Swaps in a nanobody against a grass agglutinin domain

How does the starting design sit on its target? The target is an agglutinin domain-containing protein from Poaceae, the grass family, and the binder is a nanobody of 112 residues. Everything here, the structures as much as the gains and losses in binding, is computed by a model; none of it has been measured. Residues are numbered sequentially along each chain, so the nanobody numbers follow no antibody scheme.

Target sequence: DVSEQKQLPTYLAFKGDNGQFLGAKIVEGYNYLEYSQTDIGDPSVLHKIFANKDGVVRIKSNYFDRFWRRSPNWIWADSSDTTHNNLDTLFKVTTGPDFIALQNLGNNNFCKRLTTEGKTSCLNAGIASITVEARMQCYEPVVS
Starting nanobody sequence: EVQLVESGGGLVQAGGSLRLSCVASGIDIGDDQLAWYRQPPGNERDWVATIINDKTYYADSVKGRFTVSRDNAKNTLYLQMNSLEPEDTATYYCWDFDERIWGQGTLVTVSS

Backbone model:
Amino acid sequence: DVSEQKQLPTYLAFKGDNGQFLGAKIVEGYNYLEYSQTDIGDPSVLHKIFANKDGVVRIKSNYFDRFWRRSPNWIWADSSDTTHNNLDTLFKVTTGPDFIALQNLGNNNFCKRLTTEGKTSCLNAGIASITVEARMQCYEPVVS
Amino acid sequence: EVQLVESGGGLVQAGGSLRLSCVASGIDIGDDQLAWYRQPPGNERDWVATIINDKTYYADSVKGRFTVSRDNAKNTLYLQMNSLEPEDTATYYCWDFDERIWGQGTLVTVSS
Repeated sequence: DVSEQKQLPTYLAFKGDNGQFLGAKIVEGYNYLEYSQTDIGDPSVLHKIFANKDGVVRIKSNYFDRFWRRSPNWIWADSSDTTHNNLDTLFKVTTGPDFIALQNLGNNNFCKRLTTEGKTSCLNAGIASITVEARMQCYEPVVS
Repeated sequence: EVQLVESGGGLVQAGGSLRLSCVASGIDIGDDQLAWYRQPPGNERDWVATIINDKTYYADSVKGRFTVSRDNAKNTLYLQMNSLEPEDTATYYCWDFDERIWGQGTLVTVSS
């Protein structure tokens, strides 16, 4: 219900332009977020939203129990830092008719699905506009 | 002074087992994200296993054979390696993501 609501639900799963859910995955030892899960019930796709004012959020991977962080363009879920001034963990939410897009405040780029450097369909804050790959559909998963 | 010191490496025949230890000093490893990496001779350092908040994650090549664990009372990270294969031959390093420090490494040689 992203188009009507100023606040996101506390728990979300994100589906990318490739039709797959954004899941937590260790890739070469790092805490990547990869659009590769088909089952919304997979524990890796559960993310917790920590809203600040003005449409800005921190997002925690429930699977890793770590906040999303830009490094330097890949988004890794590896941060325990909740200090107000760490812009790399803060995302501005832009709402479209049937999607959202997330802009990392550290570099002001939108997060998109990206395949490069041997990483397949991983989340990357590397685009200045809301391309198709930057559009996310939100779902409320079952929290058990 | 903060350091990680690995031990337990050695020569072992294929099919054998070893347990590596990584003892931390100068820090409390607590709930840090900790990992094992390995560097085969003449090759780049490869990820082996990670532990975060008591959840464990493994490279495909070691799943079912290796187990990472920690004992916070002893400030120690462990890697239990079973069913060893010659391709497991490498220097094994521990890594603390929160402190951003490496250990010195311990050599494991698996003979066929």

In the modelled complex, the second binding loop (CDR2) lies over the target's Tyr63 and Phe64. Binder Ile52 rests against Phe64, and binder Tyr57 covers Ile26, Tyr63 and Phe64. Polar contacts surround this greasy patch: binder Asn53 hydrogen-bonds to Asp65, and the side chain of binder Lys55 hydrogen-bonds to the backbone of Tyr63. From CDR1, the backbone of binder Asp31 bonds to Arg66, and binder Gln33 bonds to Asn31. Framework residue Trp47 lies against Ile26, Glu28 and Gly29, while Phe97 in CDR3 meets Tyr30. Each mutant below is compared with the parent sequence, meaning the best design so far.

1. Is the D31L/D32K/I52L mutant predicted to bind the target more strongly? No, it is predicted to bind far more weakly, and the parent sequence stays as it is. In the parent, Asp31 bonds to the target's Arg66 through its backbone, Asp32 only grazes Arg66, and Ile52 sits on Phe64. The model cannot place the mutant reliably, so no new contacts can be read. One likely problem is charge, since Lys32 brings a positive group towards the positive Arg66, but the three swaps come together and the blame cannot be divided.

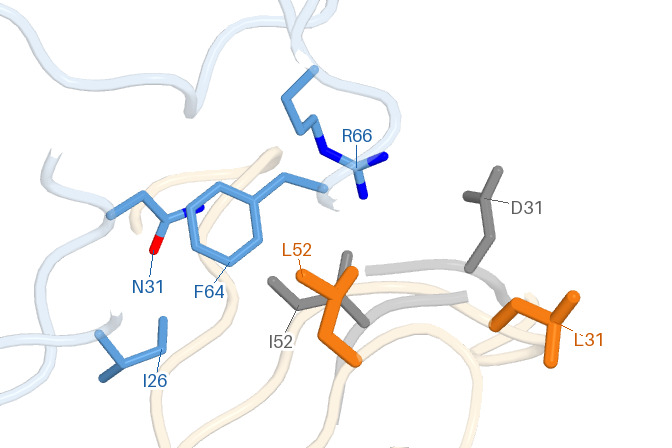
Close-up of I52L and D31L, with old side chains gray, new ones orange and the target's Ile26, Asn31, Phe64 and Arg66 in blue. Only one of the repeated predictions is pictured each time, with dashes for its possible hydrogen bonds; a bond that most other predictions lack is treated as absent in the text.

2. Is I52V/N53I/K55E harmful or helpful to the complex with the target? Harmful, by a large margin in the prediction, so the parent sequence is kept. All three swaps fall in CDR2, where Ile52 covers the target's Phe64, Asn53 bonds to Asp65 and Lys55 bonds to the backbone of Tyr63. The mutant's position on the target is too uncertain to interpret. A plausible reason is lost polarity, because the hydrocarbon side chain of Ile53 cannot hydrogen-bond to Asp65. Which swap matters most remains open.

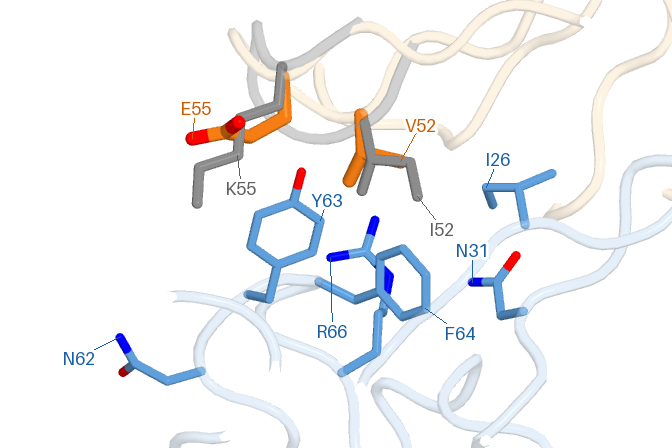
Close-up of I52V and K55E, the variant laid onto the earlier design's pose, with the target's Ile26, Asn31, Asn62, Tyr63, Phe64 and Arg66.

3. Rank Q33K/I52L/Y57H against the parent sequence: which binds the target more strongly? The parent does, by a wide predicted margin, and it remains the reference. Its Gln33, in CDR1, bonds to the target's Asn31. In CDR2, its Ile52 touches Phe64, and its Tyr57 spans Ile26, Tyr63 and Phe64. The mutant gives no dependable picture of what replaces these contacts. Histidine is smaller and more polar than tyrosine, which probably suits a greasy patch less well, though the other two swaps may share the cost.

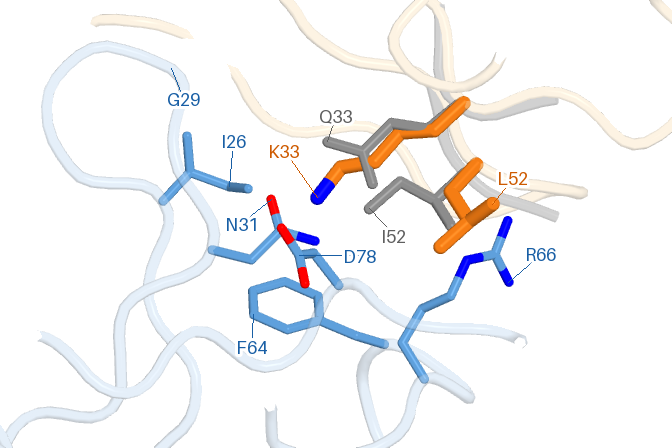
Close-up of Q33K and I52L, the variant laid onto the earlier design's pose, with the target's Ile26, Gly29, Asn31, Phe64, Arg66 and Asp78.

4. What is R100K likely to do to binding? Likely nothing: the mutant is predicted to be about equal to the parent sequence, which is retained. Arg100 lies in CDR3 and holds no lasting contact with the target, and Lys100 holds none either. The swap also keeps the positive charge, so a flat result is what one would expect.

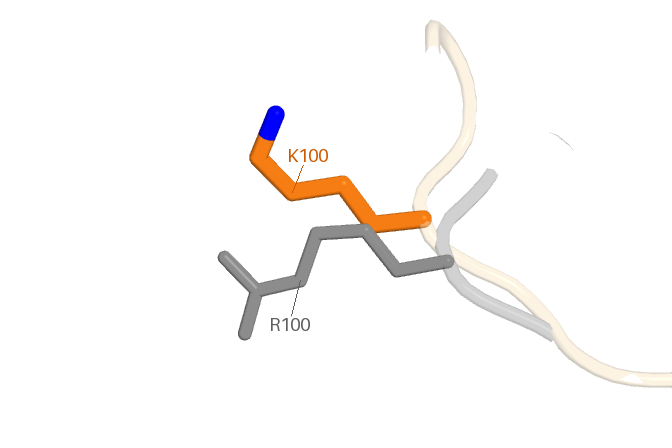
Close-up of R100K, where no target residue is close enough to be drawn.

5. Classify the T50I/K55R/F97L mutant as affinity-enhancing, affinity-reducing or neutral toward the target. Affinity-reducing, and strongly so in the prediction; the parent sequence carries on unchanged. There, Thr50 in CDR2 lightly touches the target's Gly29, Lys55 bonds to the backbone of Tyr63, and Phe97 in CDR3 lies against Tyr30. The mutant's binding mode is unresolved. Arg55 keeps the positive charge, so loss of charge is unlikely to be the cause, but the three swaps cannot be told apart.

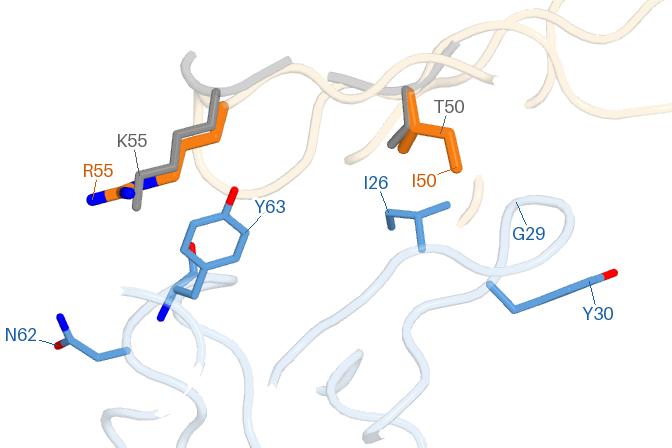
Close-up of K55R and T50I, the variant laid onto the earlier design's pose, with the target's Ile26, Gly29, Tyr30, Asn62 and Tyr63.

6. How would you describe the impact of N53R on binding? Negative, most likely: the mutant is predicted to be plainly weaker, and the parent sequence stands. Asn53, in CDR2, bonds to the target's Asp65. Arg53 bonds to the backbone of Tyr63 instead. Around it, Lys55 gives up its own bond to that backbone and lies against Tyr63, while Tyr57 loses its contact with Tyr63. The long arginine seems to displace its neighbours, gaining one bond at the expense of several contacts.

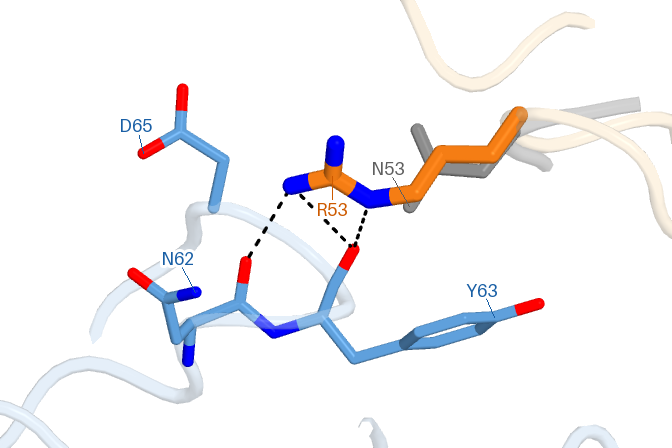
Close-up of N53R, the old binder laid onto the new pose, with the target's Asn62, Tyr63 and Asp65.

7. Is the T50G mutant predicted to bind the target more strongly? No, it is predicted to bind far more weakly, and the parent sequence is unchanged. Thr50 only brushes the target's Gly29, so the size of the loss is not explained by contacts. The model finds no trustworthy placement for the mutant. Glycine has no side chain and is unusually flexible, so the swap may disturb the loop itself.

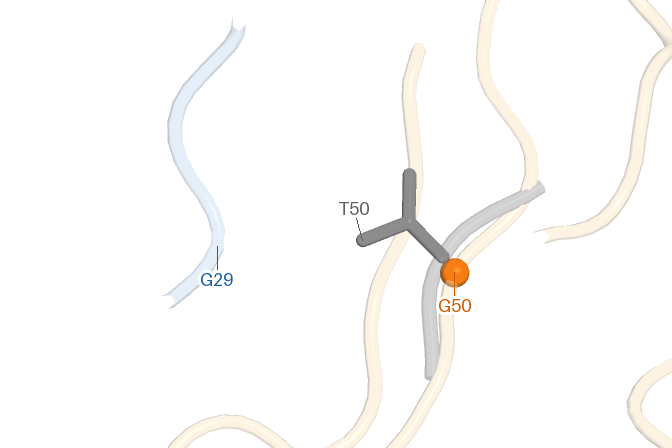
Close-up of T50G, the variant laid onto the earlier design's pose, with the target's Gly29.

8. Is T50V/K55R/Y57L harmful or helpful to the complex with the target? Harmful, with a large predicted loss, and the parent sequence is kept. All three positions are in CDR2: Thr50 skims the target's Gly29, Lys55 bonds to the backbone of Tyr63, and Tyr57 covers Ile26, Tyr63 and Phe64. How the mutant would sit is unclear. Leu57 is greasy but has no aromatic ring to set against Tyr63 and Phe64, which may contribute, although the swaps are not separated.

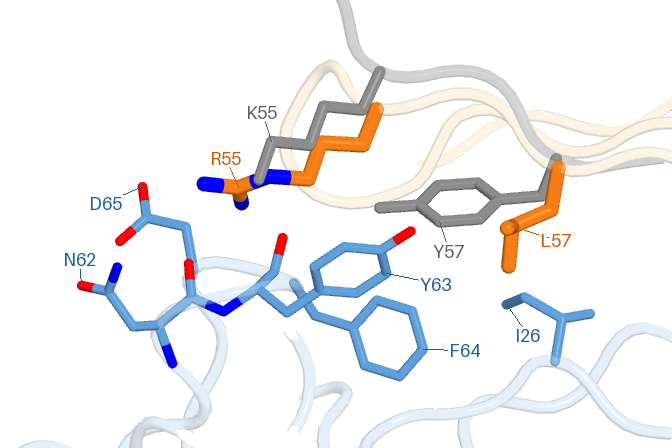
Close-up of Y57L and K55R, the variant laid onto the earlier design's pose, with the target's Ile26, Asn62, Tyr63, Phe64 and Asp65.

9. Rank K55M against the parent sequence: which binds the target more strongly? The parent is predicted to be plainly stronger, so it stays the reference. Lys55 hydrogen-bonds to the backbone of the target's Tyr63, whereas Met55 only lies against Tyr63. Methionine has a similar reach but no charged group, and the greasy contact it offers apparently does not repay the lost bond.

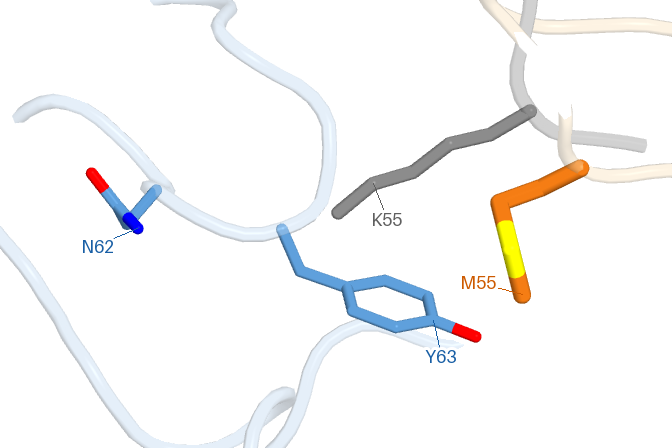
Close-up of K55M, with the target's Asn62 and Tyr63.

10. What is K55Y likely to do to binding? Likely diminish it, and by a lot, so the parent sequence remains. The bond from Lys55 to the backbone of the target's Tyr63 is again what is at stake, and this time the model cannot settle the mutant on the surface. Tyrosine is bulky and lacks lysine's positive charge, so it is probably a poor replacement here.

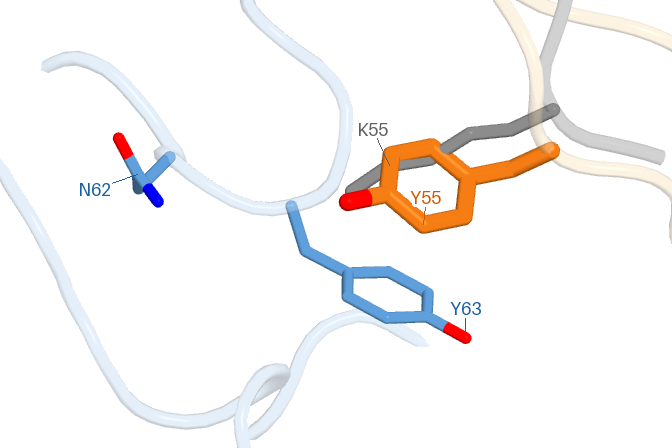
Close-up of K55Y, with the target's Asn62 and Tyr63.

11. Classify the T50H mutant as affinity-enhancing, affinity-reducing or neutral toward the target. Affinity-reducing, again with a large predicted drop, and the parent sequence holds. Thr50 makes only a faint contact with the target's Gly29, and no firm position emerges for His50. The contacts do not account for so large a loss. Histidine is larger than threonine, so crowding is one possibility.

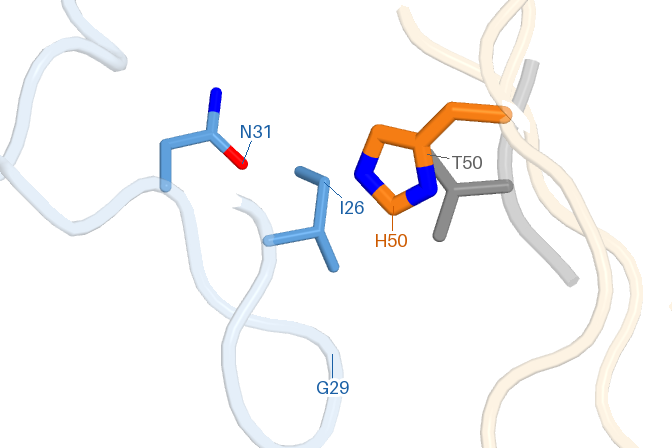
Close-up of T50H, with the target's Ile26, Gly29 and Asn31.

12. How would you describe the impact of Y57F on binding? Positive, most likely, and large: the mutant is predicted to be far stronger and becomes the new parent sequence. Phe57 covers the same target residues as Tyr57 did, namely Ile26, Tyr63 and Phe64. Nearby, Lys55 now lies against Tyr63 but loses its bond to that residue's backbone. The swap removes a hydroxyl from a largely greasy contact, which may help, yet the contacts alone do not explain so large a gain.

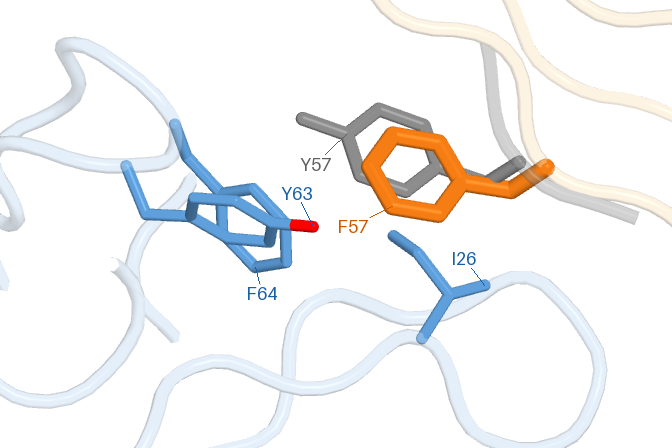
Close-up of Y57F, with the target's Ile26, Tyr63 and Phe64.

13. Is the D28T/I52V/F97G mutant predicted to bind the target more strongly? Yes, plainly more strongly, and it becomes the parent sequence, with Phe57 retained. Position 28, in CDR1, has no lasting contact before or after. Val52 still covers the target's Phe64, and Gly97 gives up only a light touch on Gly29. The visible gain is at the unchanged Asn53, which now bonds to the backbones of Asn62 and Tyr63 and lies against Phe64. The smaller side chains may let the loop settle closer, but no single swap can be credited.

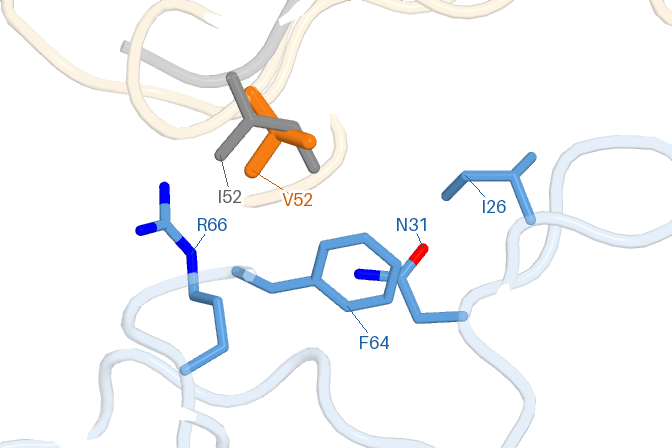
Close-up of I52V, with the target's Ile26, Asn31, Phe64 and Arg66.

14. Is D98E harmful or helpful to the complex with the target? Neither; it is predicted to be roughly neutral, and the parent sequence stays. Asp98, in CDR3, forms a salt bridge with the target's Arg66 and a hydrogen bond with Ser80. Glu98 forms both as well. The two side chains carry the same negative charge, and the extra length seems to make little difference.

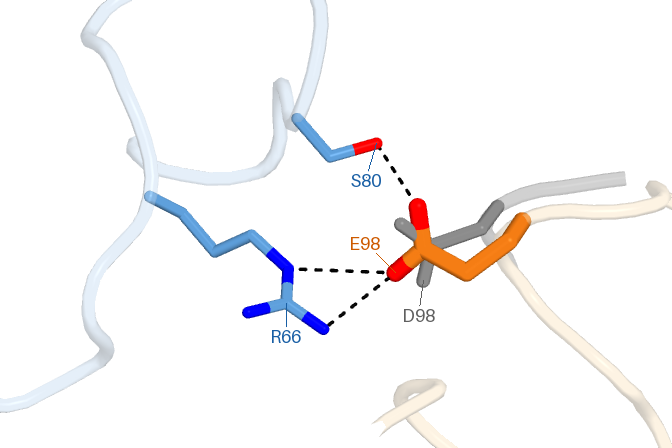
Close-up of D98E, with the target's Arg66 and Ser80.

15. Rank F57M against the parent sequence: which binds the target more strongly? The parent is predicted to be plainly stronger, and it is kept. Phe57 touches the target's Ile26, Tyr63 and Phe64, while Met57 reaches only Ile26 and Phe64. Lys55 also loses its bond to the backbone of Tyr63. Methionine is greasy but not aromatic, which probably makes it a weaker partner for Tyr63.

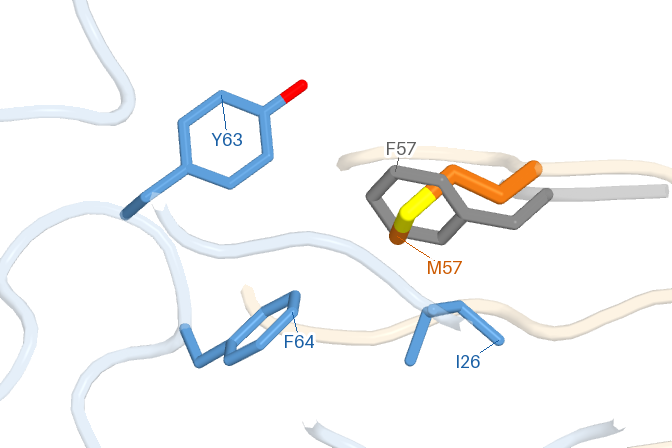
Close-up of F57M, with the target's Ile26, Tyr63 and Phe64.

16. What is T50H/N53Q/K55A likely to do to binding? Likely diminish it severely, so the parent sequence is untouched. In that parent, Thr50 grazes the target's Ile26. Asn53 bonds to the backbones of Asn62 and Tyr63 and rests on Phe64 and Asp65, and Lys55 both bonds to and lies against Tyr63. No credible arrangement replaces these. Alanine is too short and nonpolar to do lysine's work, but the losses cannot be apportioned, and T50H is costly by itself in the earlier parent.

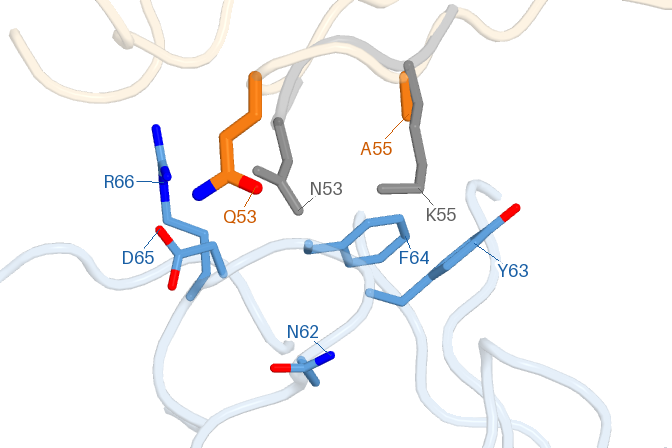
Close-up of N53Q and K55A, the variant laid onto the earlier design's pose, with the target's Asn62, Tyr63, Phe64, Asp65 and Arg66.

17. Classify the R100D mutant as affinity-enhancing, affinity-reducing or neutral toward the target. Neutral, as far as the prediction goes, and the parent sequence remains. Arg100 sits near the target's Arg69, a pairing of like charges, while Asp100 makes no lasting contact. Removing that repulsion might be expected to help, but the position seems to carry too little of the interface for it to show.

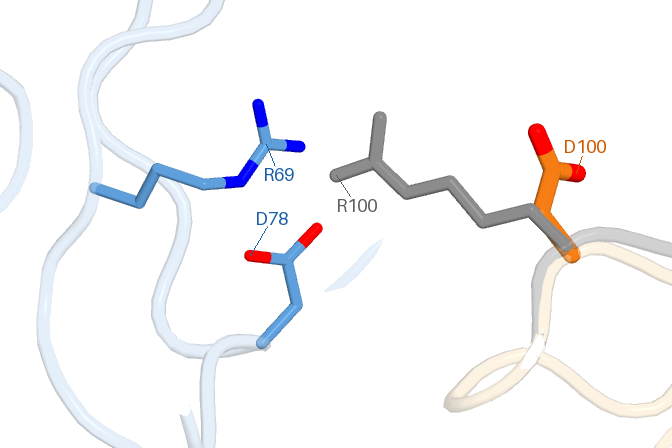
Close-up of R100D, with the target's Arg69 and Asp78.

Which design ends up best? It is the parent sequence reached with D28T/I52V/F97G on top of Y57F, and it is predicted to bind far more strongly than the starting design.

Final nanobody sequence: EVQLVESGGGLVQAGGSLRLSCVASGITIGDDQLAWYRQPPGNERDWVATIVNDKTFYADSVKGRFTVSRDNAKNTLYLQMNSLEPEDTATYYCWDGDERIWGQGTLVTVSS

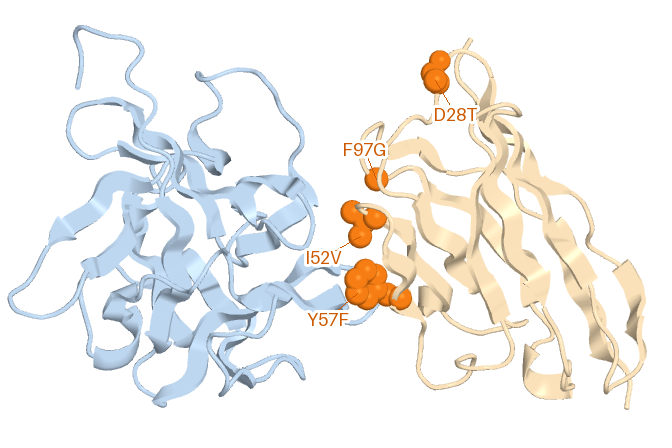
The whole final complex, with the target pale blue, the binder pale orange and the side chains that differ from the start shown as orange spheres.

What does this target want from a binder? The predictions favor a CDR2 that sets a greasy, aromatic side chain among Ile26, Tyr63 and Phe64 and surrounds it with well-placed polar groups. At binder position 57, phenylalanine is favored over both tyrosine and methionine, each compared singly. Histidine and leucine appear there only in losing combinations, so their own effects are unknown.

At position 55, the predictions favor lysine, which can bond to the backbone of Tyr63 and lie against its side chain. Methionine and tyrosine each lose when swapped in alone; arginine, glutamate and alanine fail only in company. At position 53, asparagine is favored over the longer arginine, while isoleucine and glutamine are untested alone. Position 50 favors threonine: glycine and histidine are each very costly alone, for reasons the contacts do not show.

Position 52 calls for a compact greasy side chain against Phe64. Valine is part of the best design, though its own share of the gain is unknown. At position 98, a negative side chain pairs with Arg66 and bonds to Ser80, and aspartate and glutamate serve about equally well. Position 100 tolerates arginine, lysine or aspartate, so it offers little to gain.

Some questions stay open. Gln33 and the backbone of Asp31 contact the target in the best design, but their positions change only within losing groups. Trp47 is never changed, and the separate effects of D28T and F97G are unresolved. On balance, the predictions favor keeping Thr50, Asn53 and Lys55, holding an aromatic ring at position 57, and avoiding bulky or charge-altering swaps in the middle of CDR2.